A phenylalanine flanked by glycines, at the end of a helix, marks this site on a type II toxin-antitoxin system RelE/ParE family toxin from Sedimentibacter sp. The binder is an antibody Fv. All structures and changes in binding here are computed, not measured.

Target: MTMKISILRLAKDDLKEIHIHLSGFGEKPSEKFRESFKKFCTNVKDNPPMYGQYKYNPVYRKAVILYDYLIFYQVDEDNNTVKIYRVLHGKRNTENFI

Starting design: VH: DVQLQESGPSLVKPSQTLSLTCSVTGDSITSGFWSWIRKFPGNRLEYMGYVSYLGNTFYNPSLKSRISITRDTSKNQYYLDLNSVTTEDTATYYCANDGGSYWGQGTLVTVSA VL: DIVLTQSPATLSVTPGNSVSLSCRASQSVVDFVHWYQQKSHESPRLLIKATDELVSGIPSRFSGSGSGTDFTLSINSVETEDFGMYFCQQILSYPLTFGGGTKLEIK

The predicted pose of the binder on its target:
């Protein structure tokens, strides 16, 4: 049974901001980010607890992907869903976590 | 066609706040990331920070808490405030989109007693 | 901060000849380097995005290459309008940083 991905509203807004930002630098930065995010989604569908729990709020798990972006997510086993809550840049948003 | 234009004083005394305005035409500042960059005598460029289309900011840690970048979406302008300036802050100041495709003409700001 | 070292500091060339300008990063920036031209009393002009993406309106005699820590801007058959300063910028890690520049001058 494959887990499904649910991207929550705040994470969708985060992804839009990232797309706008990286597209300003060229096509390759935006493409590489999308591939890195897609790879994350594939990994967590196959192995939901693959990444460690977030130290300050262990309800969430934290993955690090290309460009030091942090993906905060939760595994909802009852609904067979990986919920992505935030996608934030670690160096720019370090103190502004969920 | 996107155009950026810096405005503000060309001379500021030490310990004062350097305040600059970037006026943007041809695009909305709610559509991208907008930054300040300065060029010191001797051709050294320094990235100062940005304000995003949502109003989020990044500041170069080298400027510590002296820098503030704000915006006024109704005027399509964004602003630089640099507090407690010294002669080391003498530079040509540029506004630019963060991706580097559009730059203002630059404005020389001299910090002198 | 990622340091970018540009070499040579000055490059003298006869119009019609080709040149290469070097930018070396203190750590890998993957392929995230911009190249700018700046002439006297002008603002920087973006030439190349992300290592090798030529900006619309920039002559095809300009090209970029590299990856990791070593990057090159090439100008095939330099024209008189090409003389001026050239800067690289890494766009991977904040704060964004610039190289010290290479001055391209007429020989």
């Amino acid at each position: 049974m494959t887990m499904k991905i649910s991207i929550l509203r705040l994470a969708k807004d985060d992804l839009k901001e990232i797309h706008i930002h990286l597209s300003g630098f060229g096509e390759k930065p935006s493409e590489k980010f999308r591939e890195s995010f897609k790879k994350f989604c594939t990994n967590v569908k196959d192995n939901p607890p693959m990444y460690g729990q977030y130290k300050y709020n262990p309800v969430y798990r934290k993955a690090v992907i290309l460009y030091d972006y942090l993906i905060f997510y939760q595994v909802d086993e009852d609904n067979n869903t990986v919920k992505i809550y935030r996608v934030l840049h670690g160096k720019r948003n370090t103190e502004n976590f969920i | 066609d996107v155009q950026l234009q810096e405005s503000g004083p060309s001379l500021v005394k030490p310990s004062q706040t350097l305040s600059l305005t970037c006026s943007v035409t041809g695009d909305s500042i709610t559509s991208g990331f907008w930054s300040w960059i300065r060029k010191f005598p001797g051709n050294r460029l320094e990235y100062m920070g940005y304000v995003s289309y949502l109003g989020n900011t990044f500041y170069n840690p080298s400027l510590k808490s002296r820098i503030s970048i704000t915006r006024d979406t109704s005027k399509n302008q964004y602003y630089l405030d640099l507090n407690s300036v010294t002669t080391e802050d003498t530079a040509t100041y540029y506004c630019a989109n963060d991706g580097g495709s559009y730059w203002g003409q630059g404005t020389l700001v001299t910090v002198s007693a | 901060d990622i340091v970018l070292t540009q070499s040579p500091a000055t490059l003298s060339v006869t119009p019609g000849n080709s040149v290469s300008l070097s930018c070396r990063a203190s750590q890998s920036v993957v392929d995230f380097v911009h190249w700018y031209q700046q002439k006297s009393h002008e603002s920087p002009r973006l030439l190349i995005k992300a290592t090798d993406e030529l900006v619309s309106g920039i002559p095809s005699r300009f090209s970029g290459s590299g990856s990791g820590t070593d990057f090159t801007l090439s100008i095939n058959s330099v024209e008189t309008e090409d003389f001026g300063m050239y800067f690289c910028q890494q766009i991977l890690s904040y704060p964004l940083t610039f190289g010290g520049g290479t001055k391209l001058e007429i020989k």

H: and L: denote the antibody's heavy and light chains, each numbered sequentially; unprefixed residues belong to the target. The parent is the best design so far.

## Variant 1: CDR-H2

Q: H:Tyr53 packs against the helical residues Glu17 and Ile20. What does H:p.Tyr53Glu do?

A: It ranks better and becomes the parent. The glutamate only grazes those residues, while L:Ser93 gains a hydrogen bond to Asp68 and H:Asn56 loses one to Glu17. Local contacts do not explain the gain.

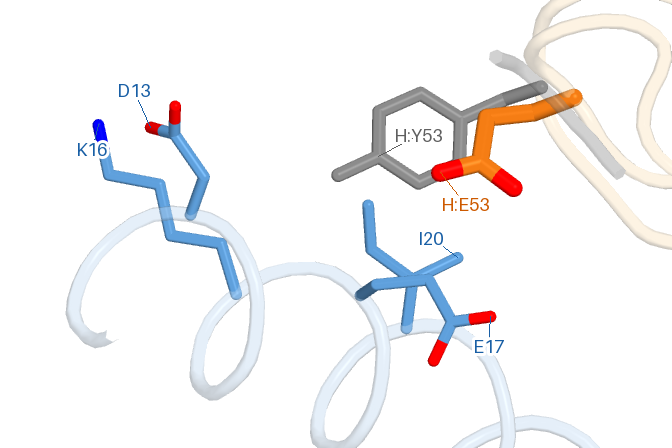
H:p.Tyr53Glu beside Glu17 and Ile20, with the old side chain gray, the new one orange and target residues blue. Dashes in these pictures mark polar contacts in a single prediction; the text goes by what most predictions agree on, which may be fewer bonds.

## Variant 2: CDR-L1

Q: L:Phe32 rests on Pro29, Lys32 and Leu66. How does L:p.Phe32Leu compare?

A: It ranks about level, so the parent stays. Leucine keeps Pro29 and picks up Tyr67, which also gains a hydrogen bond from L:Asp31. A smaller hydrophobic side chain apparently suffices.

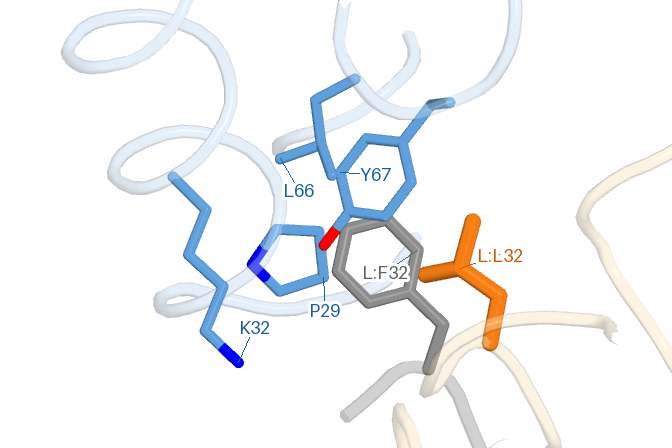
L:p.Phe32Leu among Pro29, Lys32, Leu66 and Tyr67.

## Variant 3: CDR-L2 and CDR-L3

Q: L:Glu53 lies along Gly26, Glu27 and Lys28, hydrogen-bonding to the backbone of the latter two. L:Ser93 hydrogen-bonds to Asp68. What follows from L:p.Glu53His with L:p.Ser93Asn?

A: The pair is predicted to impair binding severely, and no reliable pose emerges. Both swaps may disturb hydrogen bonds, but this variant cannot separate them.

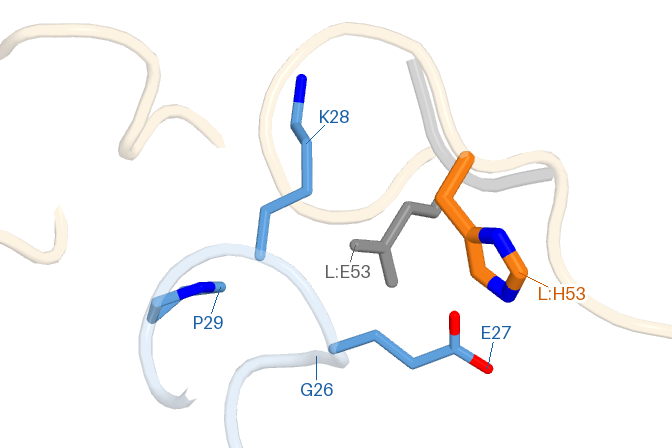
L:p.Glu53His near Gly26, Glu27 and Lys28, laid onto the parent's pose.

## Variant 4: CDR-L2

Q: L:Ala50 touches Pro29 and makes a backbone hydrogen bond with Lys28. What about L:p.Ala50Gln?

A: It ranks far worse, with no dependable placement on the target. Glutamine probably needs more room than this close approach allows.

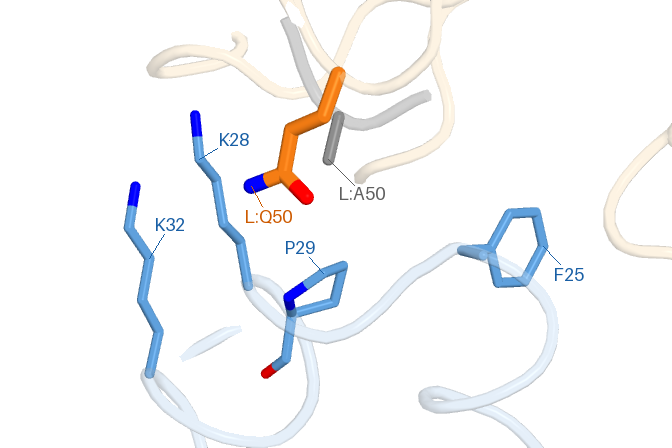
L:p.Ala50Gln near Phe25, Lys28 and Pro29.

## Variant 5: CDR-L1 and CDR-L3

Q: L:Asp31 forms salt bridges with Lys28 and Lys32, and L:Leu96 packs on Phe25. How do L:p.Asp31Ser and L:p.Leu96Ile fare together?

A: They underperform badly in silico, leaving the pose uncertain. Serine removes a charge facing the lysines, and isoleucine moves a branch point beside Phe25. Either could be responsible.

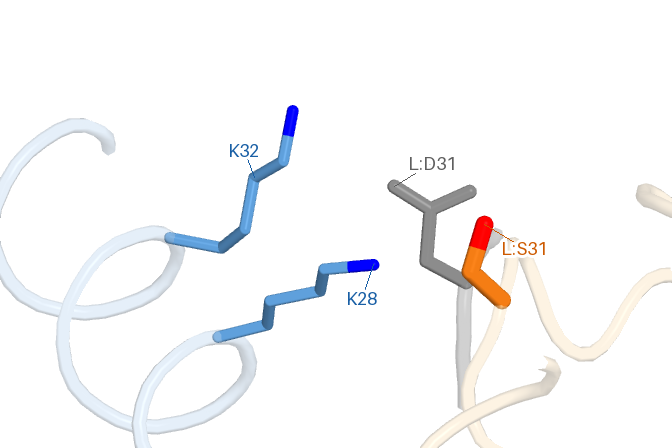
L:p.Asp31Ser facing Lys28 and Lys32.

## Variant 6: CDR-L2

Q: L:Glu53 holds the backbone of Glu27 and Lys28. What does L:p.Glu53His do alone?

A: It is expected to reduce affinity sharply, again without a trustworthy pose. This swap is thus enough to account for variant 3. A carboxylate suits backbone NH groups at the start of a helix, and histidine likely cannot match its charge or geometry.

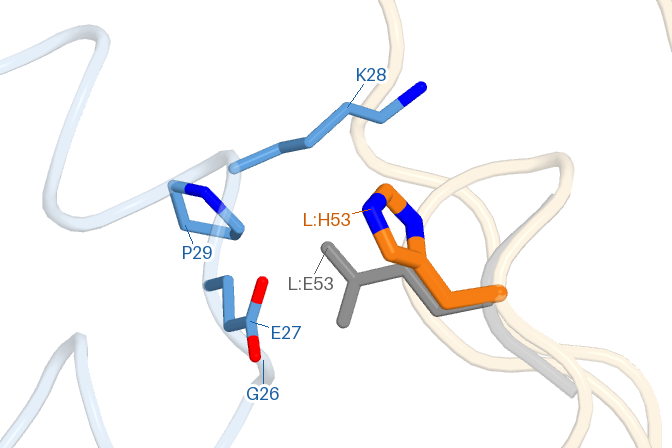
L:p.Glu53His beside Glu27, Lys28 and Pro29, overlaid on the parent's pose.

## Variant 7: CDR-L1 and CDR-L3

Q: L:Asp31 pairs with the lysines, while L:Tyr94 hydrogen-bonds to His21 and packs on His21, His89 and Arg92. What happens with L:p.Asp31Pro and L:p.Tyr94Phe?

A: The variant ranks far below the parent and cannot be placed with confidence. Proline removes the charge and constrains the loop; phenylalanine lacks the hydroxyl. Their shares of the loss are unknown.

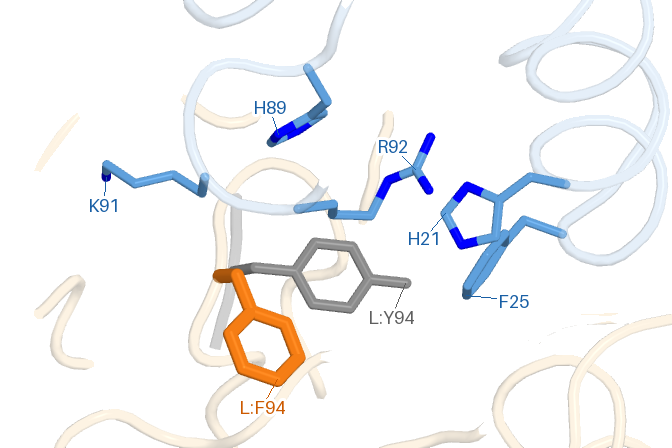
L:p.Tyr94Phe near His21, His89 and Arg92, laid onto the parent's pose.

## Variant 8: CDR-H2 and CDR-L1

Q: H:Phe58 leans on the loop residues Lys91 and Arg92, and L:Asp31 bridges Lys28 and Lys32. What is the effect of H:p.Phe58Ala with L:p.Asp31Leu?

A: Predicted binding is greatly impaired, and the pose is unresolved. Every variant lacking L:Asp31 has fallen steeply, suggesting that its charge matters. Each carries a second swap, however, here the loss of an aromatic ring.

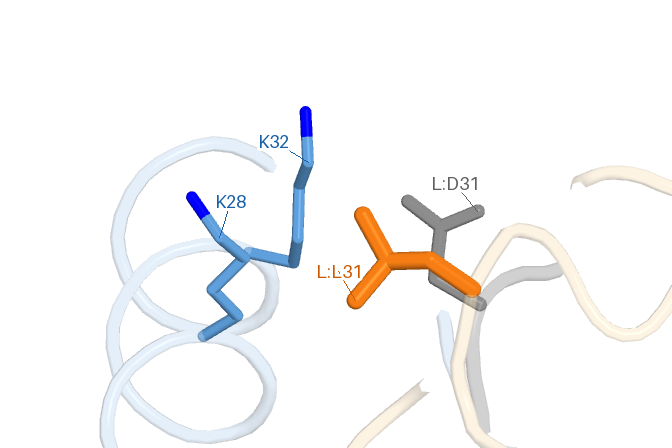
L:p.Asp31Leu facing Lys28 and Lys32.

## Variant 9: CDR-H3

Q: H:Gly99 just brushes Gly24 and Phe25. How does H:p.Gly99Lys rank?

A: It ranks worse. Lysine packs on Gly24, but the hydrogen bonds from H:Asp98 to His21 and from H:Tyr50 to Arg92 disappear. The added bulk may nudge the heavy chain out of position.

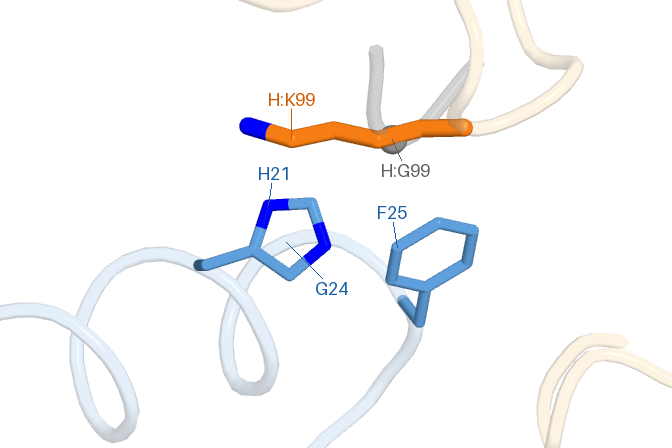
H:p.Gly99Lys near His21, Gly24 and Phe25.

## Variant 10: CDR-H3 and CDR-L3

Q: H:Gly99 skims Gly24 and Phe25, and L:Ile91 packs on Phe25. What comes of H:p.Gly99Leu with L:p.Ile91Gln?

A: A large reduction in affinity is expected, with no convincing pose. Crowding at H:99, a polar amide against the Phe25 ring, or both could explain it.

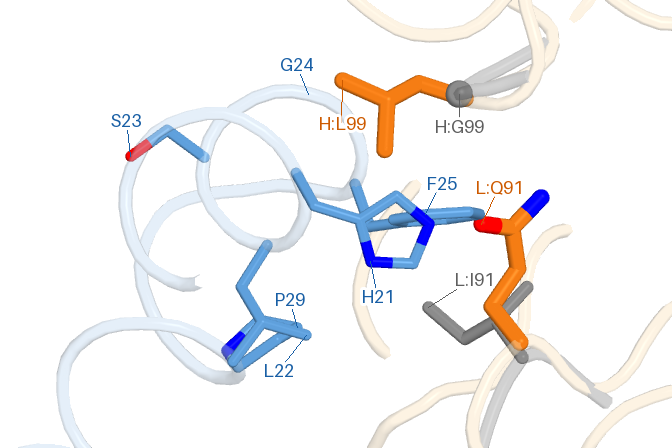
H:p.Gly99Leu and L:p.Ile91Gln around Gly24 and Phe25, overlaid on the parent's pose.

## Variant 11: CDR-H2

Q: H:Tyr50 both packs on Arg92 and hydrogen-bonds to it. What does H:p.Tyr50Phe do?

A: It underperforms in silico. The ring still meets Arg92, but the hydrogen bond is gone, as is the distant salt bridge between L:Asp31 and Lys28. The hydroxyl likely helps position the arginine.

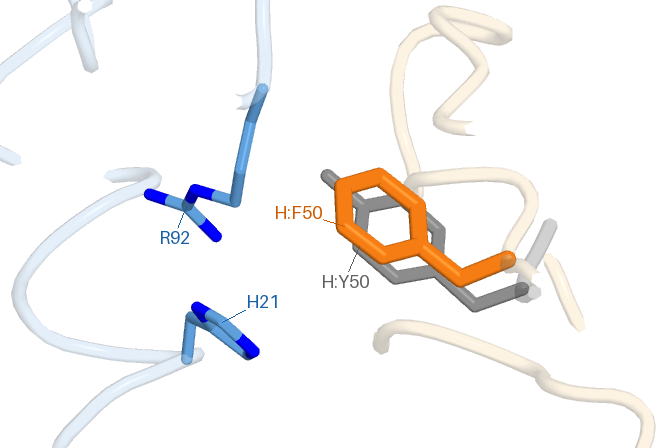
H:p.Tyr50Phe beside His21 and Arg92.

## Variant 12: CDR-L2 and CDR-L3

Q: L:Asp52 forms a salt bridge with Lys28, and L:Ser93 hydrogen-bonds to Asp68. How do L:p.Asp52Glu and L:p.Ser93Lys compare with the parent?

A: They rank far worse, and no clear pose is found. The longer acid may misalign the bridge, or the new lysine may be repelled by Lys91. Neither swap is tested alone.

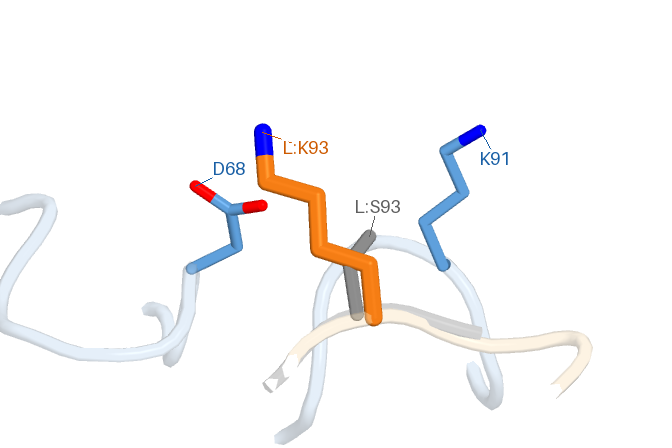
L:p.Ser93Lys near Asp68 and Lys91.

## Variant 13: CDR-H2

Q: H:Tyr50 packs on and hydrogen-bonds to Arg92, while H:Thr57 hardly reaches Arg92 and Glu95. What about H:p.Tyr50Glu with H:p.Thr57Gly?

A: The pair is predicted to impair binding. H:Glu50 makes a salt bridge with Arg92, but H:Gly57 has no lasting contact and L:Tyr94 stops packing on His21. Charge pairing may be a poor substitute for tyrosine's ring and hydroxyl, though glycine could also loosen the loop.

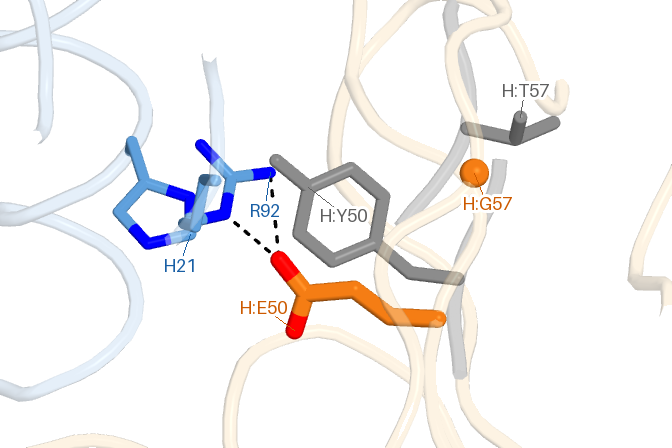
H:p.Tyr50Glu and H:p.Thr57Gly, with His21 and Arg92.

## Variant 14: CDR-H2 and CDR-L1

Q: H:Leu54 has no stable target contact, and L:Phe32 rests on Pro29, Lys32 and Leu66. What do H:p.Leu54Arg and L:p.Phe32Leu do together?

A: They outperform the parent in silico and are both carried forward. Arginine forms salt bridges with Asp14 and Glu17, despite lying near Arg86, and leucine again meets Pro29 and Tyr67. Since L:p.Phe32Leu alone was neutral, the gain probably comes from placing a positive charge by this acidic helix face.

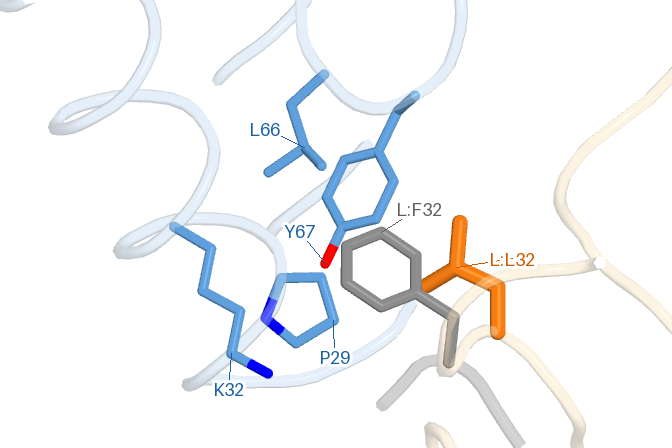
L:p.Phe32Leu with Pro29, Lys32, Leu66 and Tyr67.

## Variant 15: CDR-L3

Q: In this parent, L:Ser93 only grazes Lys91. How does L:p.Ser93Thr fare?

A: It is expected to reduce affinity. Threonine packs on Lys91 and no other contact changes, so the contacts offer no clear reason. Its branched side chain may strain the loop.

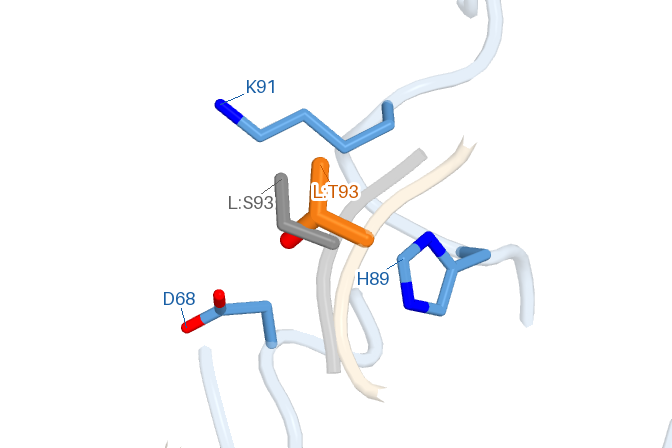
L:p.Ser93Thr near Asp68, His89 and Lys91.

## Variant 16: CDR-H2 and CDR-L3

Q: H:Arg54 pairs with Asp14 and Glu17 near Arg86. L:Leu92 packs on Tyr67 and makes a backbone hydrogen bond with His89. What follows from H:p.Arg54Lys with L:p.Leu92Asn?

A: The pair is predicted to improve binding and becomes the parent. Lysine gives up the salt bridges and barely reaches Asp13. Asparagine keeps the His89 bond but leaves Tyr67, and H:Phe33 gains packing on Ile20. Retaining a positive charge with less repulsion from Arg86 may help, but neither swap can be credited separately.

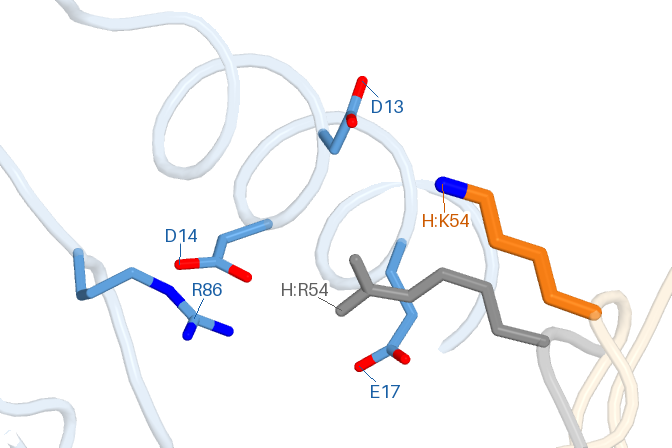
H:p.Arg54Lys near Asp13, Asp14, Glu17 and Arg86.

## The resulting design

Variant 16 is the best overall, ranking far better than the start with a confidently modelled interface. It carries H:p.Tyr53Glu, H:p.Leu54Lys, L:p.Phe32Leu and L:p.Leu92Asn.

Final design: VH: DVQLQESGPSLVKPSQTLSLTCSVTGDSITSGFWSWIRKFPGNRLEYMGYVSEKGNTFYNPSLKSRISITRDTSKNQYYLDLNSVTTEDTATYYCANDGGSYWGQGTLVTVSA VL: DIVLTQSPATLSVTPGNSVSLSCRASQSVVDLVHWYQQKSHESPRLLIKATDELVSGIPSRFSGSGSGTDFTLSINSVETEDFGMYFCQQINSYPLTFGGGTKLEIK

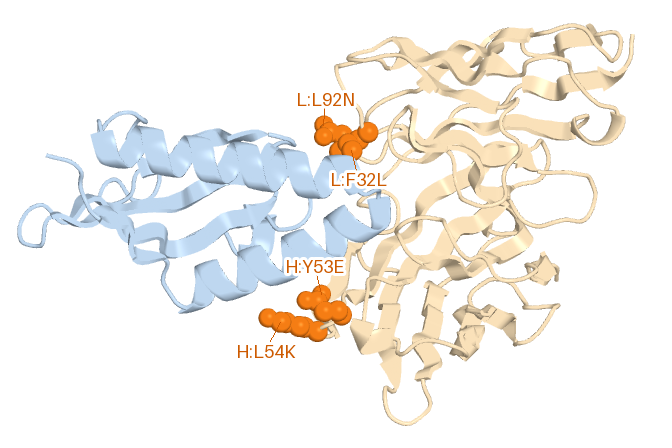
The whole final complex, with the target pale blue, the binder pale orange and side chains that differ from the start as orange spheres.

## What this target wants

The predictions favor acids facing the helix around Lys28 and Lys32. The evidence is firmest for L:Glu53, which holds the backbone; L:Asp31 and L:Asp52 are changed only alongside other swaps. Phe25 sits against L:Ile91 and L:His34, while Pro29 accepts either leucine or phenylalanine at L:32.

Across the site, the models favor tyrosine at H:50 for Arg92. They retain H:Asp98 and L:Tyr94 as hydrogen-bond partners for His21, with H:Phe33 and H:Phe58 supplying aromatic packing. Glutamate is preferred to tyrosine at H:53, and a basic residue appears to suit H:54 even without fixed salt bridges.

The predictions argue against enlarging L:Ala50, H:Gly99 or L:Ser93, removing the light chain's acids, or assuming that an added contact means a better design.